Side-chain changes at a nanobody interface with a Bacteroidota signal transducing protein

A lone tyrosine stands among the aliphatic and acidic side chains of one helix in the target, a signal transducing protein from Bacteroidota. This helix and the C-terminal tail form the site for a designed nanobody. All structures and binding effects described here are computed, and none is measured.

Target sequence: MRDWQSVFKDNREYRALIVKEVLEDLDMQPVIVNKKVSAYGFGNFEIFVAPDQVIRAIKIIKEEIKFE

Starting nanobody: QVQLVESGGGSVQAGGSLRLSCAASGRTESIRLLAWFRQAPGKERENVAVIFLRRGRIYYAESVKGRFTISRDNAKNTVYLQMNSLKPEDTAVYYCAAFSLRIVEKPTGGMVAYWGQGTQVTVSS

Backbone model:
């Protein structure tokens, strides 16, 4: 998974799963990674995509997904 | 475009069970996932469970795993939350949510959330 980059992070897993589902619907290959590093739950869930998908993924997440 | 109506809330003693229902209407073909959220007084609304309709994934918040089950009927217009082994800290208004494509024929056309009005669940000790 060379040069894959994080395009989304949130401490709430359901939001990362929504992002993953949306990006998969667009034929991307998002990977969810649990970056929580302690028993106290510090850290985030992150979504990584391939380098050629980064700009498109960021735009989709920012403009097309409303959690509220 | 999508309307959601929750039912099944009420009062129950700790250790008891309740089953919530959420009926979806309108452009139900646009729905990609259904979820339950809850909000206790003075707290932020939190996700309880999600069912993703295309791939069948199910997610539960850690605080409810093993006690709550999200499901839907085969007609796909109703989602349920079976809540067993209820605790006083489960007391909240429970909301059904649908995350839907804004334009069904254009899956890149955005995803928006629709919310029900909520149903009160009260668990007494």
């Amino acid at each position: 998974m060379r040069d894959w980059q994080s395009v989304f992070k949130d401490n709430r897993e359901y939001r990362a799963l929504i992002v993953k589902e949306v990006l998969e619907d667009l034929d991307m290959q998002p990977v969810i990674v649990n970056k929580k590093v302690s028993a106290y739950g510090f850290g985030n869930f992150e979504i990584f995509v391939a380098p050629d998908q980064v700009i498109r993924a960021i735009k989709i997440i920012k403009e097309e997904i409303k959690f509220e | 475009q999508v309307q959601l109506v929750e039912s099944g809330g009420g009062s129950v003693q700790a250790g008891g069970s309740l089953r919530l229902s959420c009926a979806a209407s309108g452009r139900t073909e646009s729905i990609r996932l259904l979820a339950w959220f809850r909000q206790a007084p003075g707290k932020e609304r939190e996700n309880v469970a999600v069912i993703f309709l295309r791939r069948g994934r199910i997610y539960y918040a850690e605080s409810v795993k093993g006690r709550f089950t999200i499901s839907r009927d085969n007609a796909k217009n109703t989602v349920y939350l079976q809540m067993n082994s209820l605790k006083p800290e489960d007391t909240a208004v429970y909301y059904c949510a649908a995350f839907s494509l804004r334009i069904v024929e254009k899956p890149t056309g955005g995803m928006v959330a629709y919310w029900g009005q909520g149903t009160q669940v009260t668990v007494s000790s």

Numbering runs sequentially along each chain and follows no antibody convention. On the target, the tyrosine Y14 adjoins the hydrophobic L17, I18 and V22, bordered by the acidic E21, E24 and D25, while E64 to E68 make up the tail. The binder meets the helix mainly through CDR2 and the tail mainly through CDR3. Each trial alters the running best, initially the starting nanobody, and its changes are discarded unless stated otherwise.

In the first trial, R32H/F52Y is predicted to make the binder hold the target far less tightly. Y52 keeps the phenylalanine's packing and adds a hydrogen bond to the backbone of target Y14, while H32, like the arginine, only grazes the helix. The binder shifts, however, and F99 and M111 lose contacts with the target's tail, which probably outweighs the new bond.

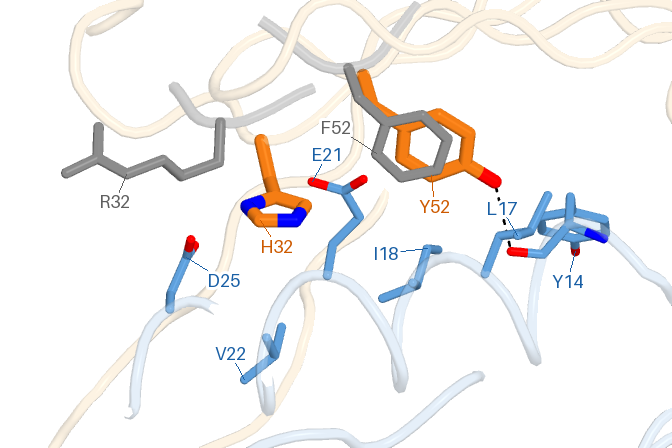
R32H/F52Y is shown with old side chains in gray, new ones in orange, and target Y14, L17, I18, E21, V22 and D25 in blue. These views use one predicted model apiece and draw its polar contacts as dashes; the description keeps to bonds found in a majority of the models.

For R57K/Y59L, the computed result is a loss relative to the running best. Although still positive, K57 rests on target L17 without the arginine's salt bridges to E21 and E24. L59 reaches target E13 and Y14 but no longer L17. Charge alone seems not to reproduce the arginine's reach and geometry.

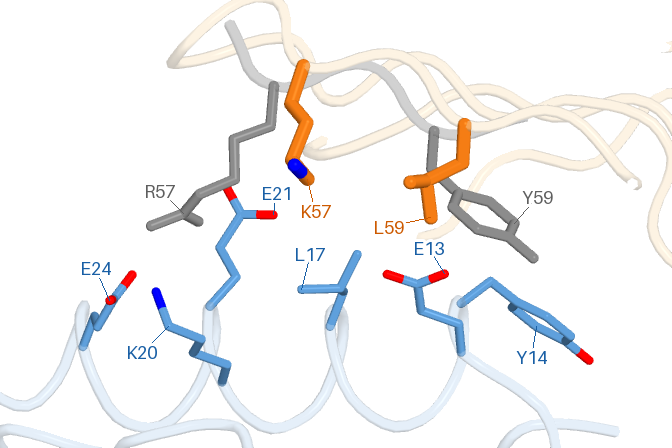
R57K/Y59L appears beside target E13, Y14, L17, K20, E21 and E24.

Were the binder to take on F52Y/T108F, weaker binding would be expected. Y52 again bonds to the backbone of target Y14, and position 108 trades packing on target L26 for E64. Both Y52 variants thus fall short, perhaps because burying a hydroxyl is costly, though neither isolates that change.

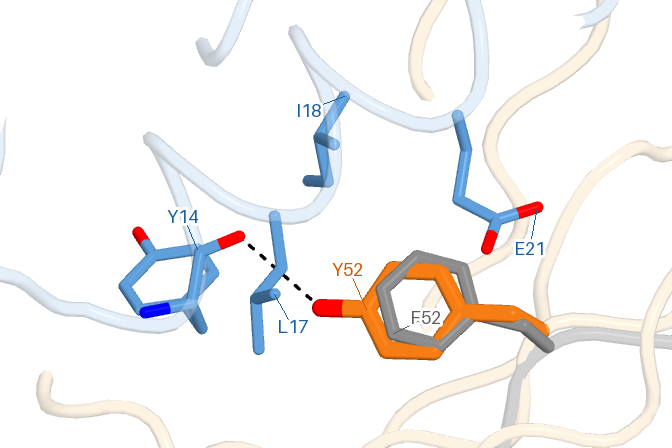
F52Y is drawn with target Y14, L17, I18 and E21.

In the modelled complex, R55M/Y59N binds less favorably than the running best. R55 pairs with target E21, E24 and D25, whereas the neutral methionine finds no lasting partner. N59 forms a hydrogen bond to target E13 but gives up the ring's packing on E13 and Y14. Either loss could contribute.

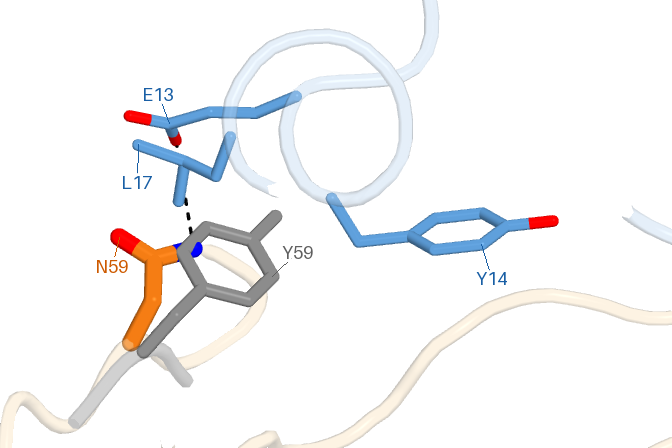
Y59N is shown against target E13, Y14 and L17.

Put simply, R54K/R57H is predicted to loosen the binder's hold. K54 preserves the salt bridge to target D25, though not the packing. The shorter, largely uncharged H57 loses the bridges to target E21 and E24, which looks the greater chemical sacrifice.

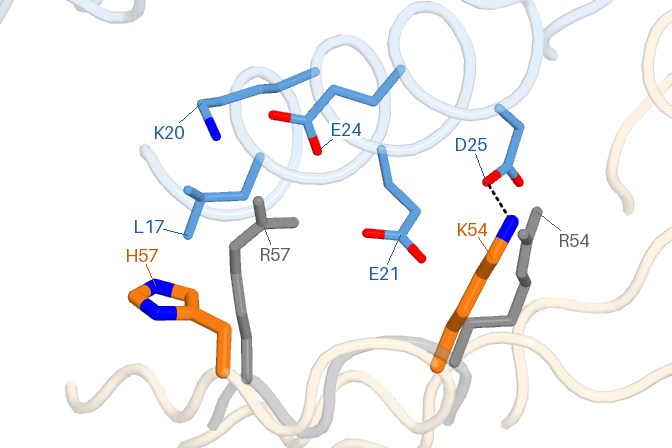
R54K/R57H appears with target L17, K20, E21, E24 and D25.

When R32F/T108V is examined, the result is a predicted gain over the running best. Where R32 only brushes target D25, F32 lies against I18 and V22, a hydrophobic surface suited to an aromatic ring. V108 leaves target L26 and scarcely reaches K66. The binder also repositions, so that F99 meets target Y14 and M111 gains packing and a backbone hydrogen bond with target I65. Both changes are carried forward.

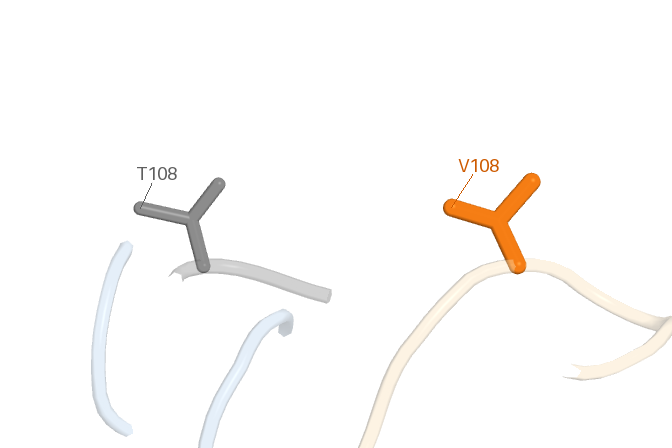
T108V is shown with the earlier binder laid onto the variant's pose and no target residue near enough to draw.

Adopting R54M/M111G would bring a large loss of predicted binding. Methionine cannot replace R54's salt bridge to target D25, and glycine removes the side chain that covers target I18, I65 and F67. The variant cannot be placed reliably on the target, so its own contacts are unknown.

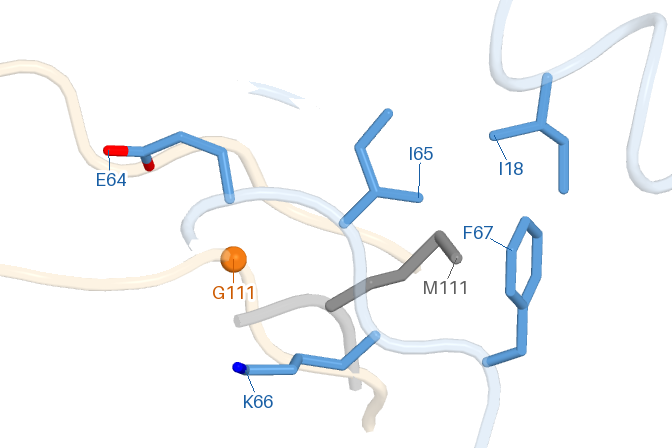
M111G is drawn with target I18, E64, I65, K66 and F67.

Modelled with the target, Y59V/M111I binds less favorably than the running best. V59 still touches target L17. I111 loses target I18, and its backbone bonds to K66 instead of E64 and I65, suggesting that a β-branched residue fits this pairing with the tail less well.

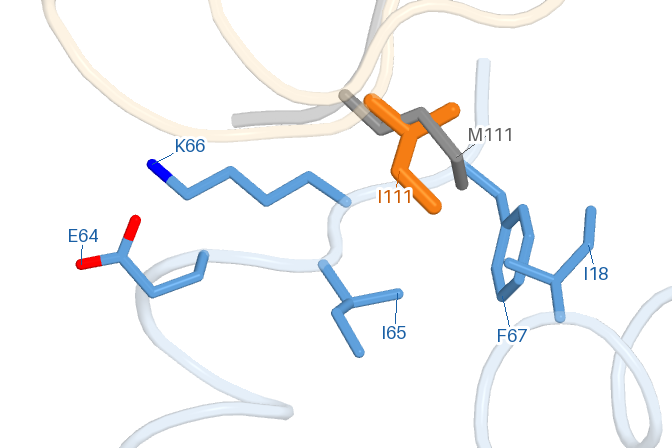
M111I appears beside target I18, E64, I65, K66 and F67.

With L53I/R54K, the binder is predicted to hold about as tightly as before. Neither residue at position 53 makes sustained contact, and K54 retains the salt bridge to target D25. The lost arginine packing appears to matter little.

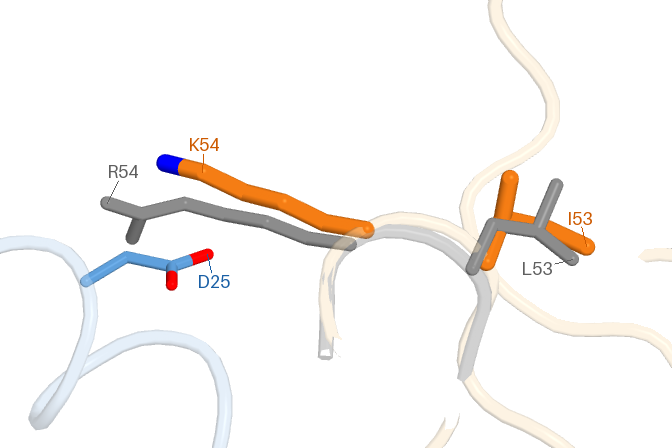
L53I/R54K is shown with target D25.

For R54K/V108T, computed binding is roughly at parity with the running best. Here K54 only skims target D25, and threonine, like valine, hardly reaches target K66. Since restoring T108 costs little in this pairing, F32 is the likelier source of the earlier gain. The running best keeps R54 and V108.

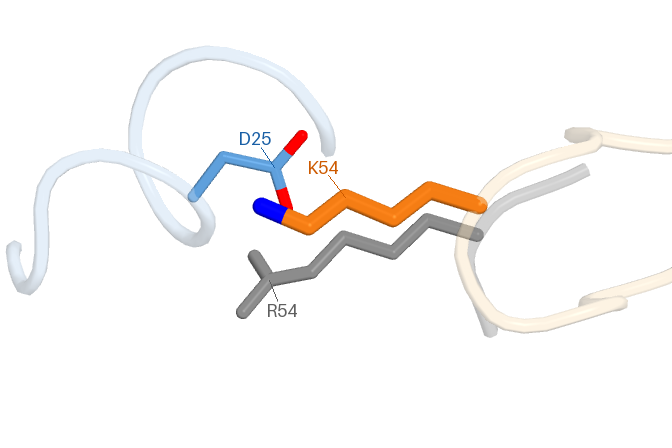
R54K is drawn beside target D25.

Were the binder to carry Y59M/L101N, a loss of binding would be expected. M59 extends from target L17 to E13 and Y14, but the small, polar N101 abandons the leucine's contact with target V22. M111 also loses its backbone bond to target I65, so the added packing apparently cannot offset a looser CDR3.

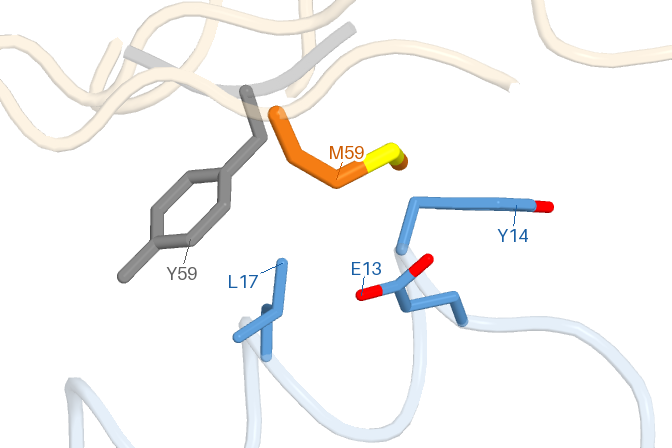
Y59M appears against target E13, Y14 and L17.

In the modelled complex, R55Q/G110V binds far less favorably. Glutamine forfeits R55's salt bridges to target E24 and D25 and its hydrogen bond to the E24 backbone. V110 adds bulk where glycine runs close along the target's tail, and the neighboring M111 loses its bond to target I65. Both parts of the interface may suffer at once.

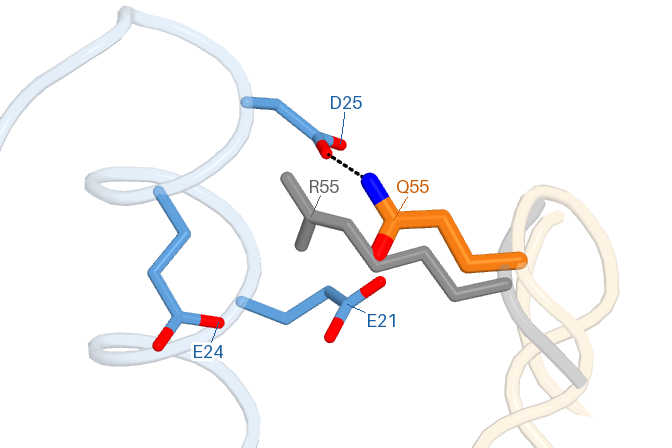
R55Q is shown with target E21, E24 and D25.

R57P/G109D is predicted to make the binder stick much less tightly. P57 rests on target L17 in place of bridging to E21 and E24, and D109 loses the glycine's backbone hydrogen bond to target K66. The pose moves, and R55's bridge to target E24 breaks too. Adding proline and removing glycine both restrict the backbone, which may distort the loops.

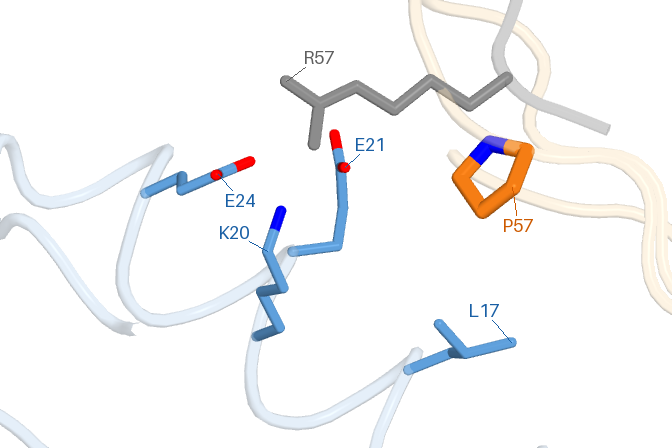
R57P is drawn with target L17, K20, E21 and E24.

Examining Y59R/L101V gives a large computed loss relative to the running best. R59 keeps target L17 and adds a salt bridge to E13, but the shorter V101 no longer reaches target V22. As with N101, the bond from M111 to target I65 disappears, hinting that a larger residue at 101 helps seat CDR3.

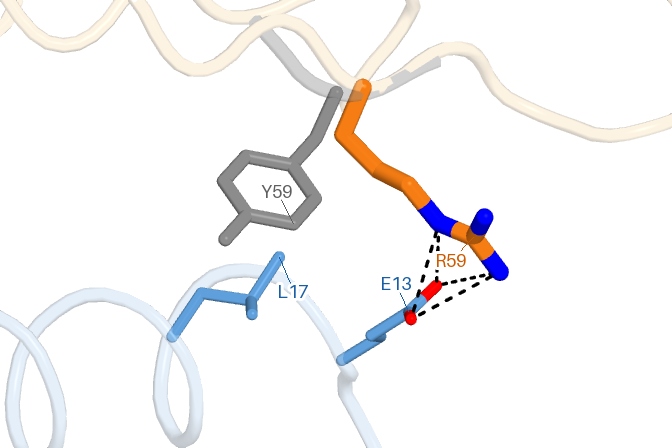
Y59R appears beside target E13 and L17.

Taking on F32Q/F99Q would sharply weaken predicted binding. The two rings together cover target Y14, I18 and V22, whereas the glutamines make only glancing contacts. The binder shifts, and M111 parts from target F67. Polar amides seem poor substitutes over this hydrophobic surface.

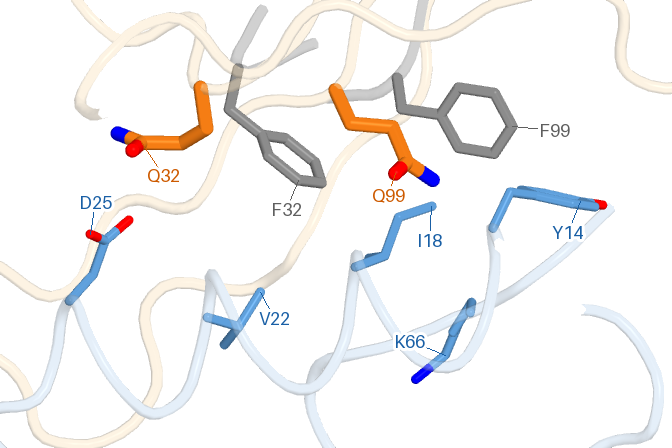
F32Q/F99Q is shown with target Y14, I18, V22, D25 and K66.

Modelled with the target, L101Y/M111L binds more favorably than the running best. Position 101 moves from target V22 to D25, where tyrosine offers both packing and a hydrogen bond. In a shifted pose, L111 takes over target V22 and keeps the backbone bond to E64, while giving up the methionine's contacts with I18, I65 and F67. The changes may be complementary, and neither can be credited alone. Both are carried forward.

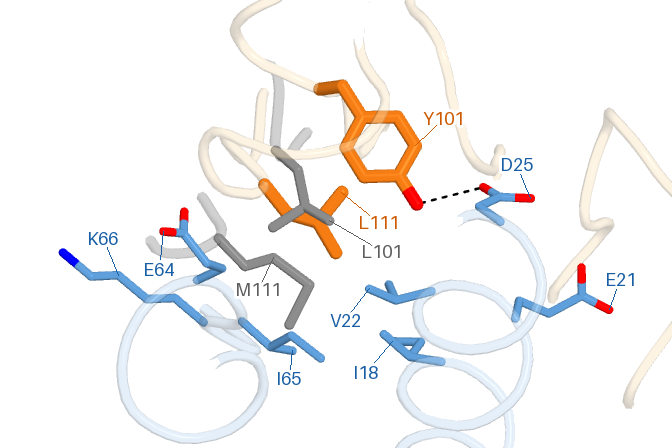
L101Y/M111L is drawn with target I18, E21, V22, D25, E64, I65 and K66.

Put simply, L34M/A113E is predicted to weaken the binder's grip. Position 34 stays out of steady contact, and position 113 goes from grazing target E68 to grazing F67. These contacts do not explain the loss, although a new negative charge near the acidic tail could be unfavorable.

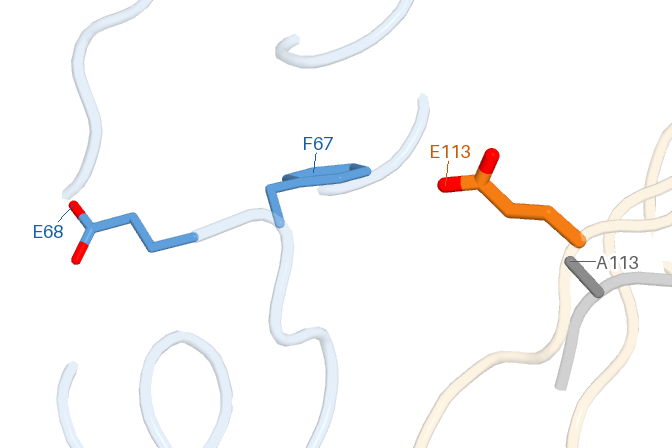
A113E appears beside target F67 and E68.

For R57V/Y101W, the computed outcome is a loss relative to the running best. V57 touches target E21 but cannot form the arginine's salt bridge. W101 lies on target V22 without the tyrosine's hydrogen bond to D25, and R55 also loses its bridge to that aspartate. Nonpolar contact seems not to repay these polar losses.

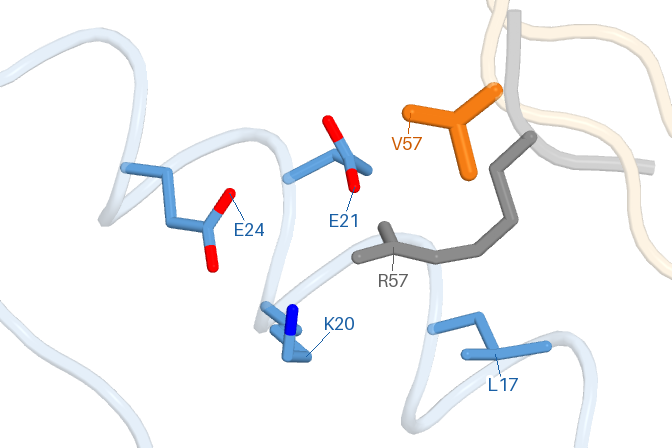
R57V is shown with target L17, K20, E21 and E24.

The best design overall is the starting nanobody with R32F/L101Y/T108V/M111L. It is predicted to bind better than the start, and its interface is modelled with confidence.

Final sequence: QVQLVESGGGSVQAGGSLRLSCAASGRTESIFLLAWFRQAPGKERENVAVIFLRRGRIYYAESVKGRFTISRDNAKNTVYLQMNSLKPEDTAVYYCAAFSYRIVEKPVGGLVAYWGQGTQVTVSS

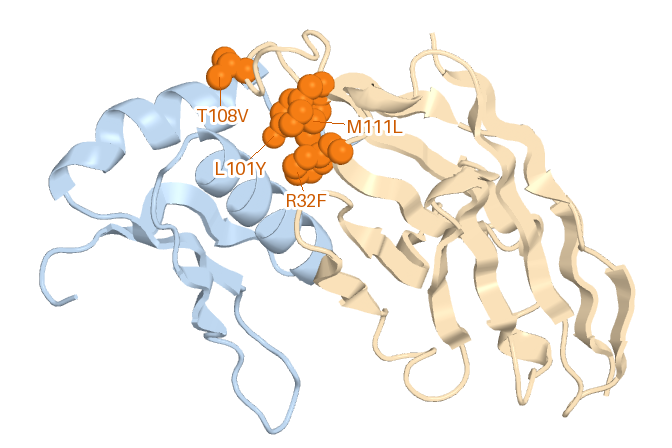
The whole final complex is shown with the target in pale blue, the binder in pale orange, and side chains that differ from the start as orange spheres.

The predictions favor a binder that covers the hydrophobic face of the target's helix and meets its acidic edge with positive charge. Aromatic residues at binder positions 32, 52 and 59, helped by L33 and F37, cover target Y14, L17, I18 and V22, while F99 reaches target F67. Arginines at binder positions 55 and 57 engage the acidic residues, and position 54 appears to accept lysine as well. In CDR3, the favored combination is tyrosine at 101 against target D25 and leucine at 111 against target V22, with the backbone of G110 and L111 bonded to target E64. Binder position 108 appears to tolerate valine or threonine.

Because the changes come in pairs, cautions about single positions remain inferences. The predictions disfavor replacing the binder's R55, R57 or Y59, adding a hydroxyl at 52, placing amides at 32 and 99, shortening residue 101, or putting glycine or isoleucine at 111. They also disfavor replacing G109 or G110 and bringing acidic side chains toward the target's tail. An added hydrogen bond or salt bridge is not enough to improve predicted binding if the surrounding packing and backbone pairing do not support it.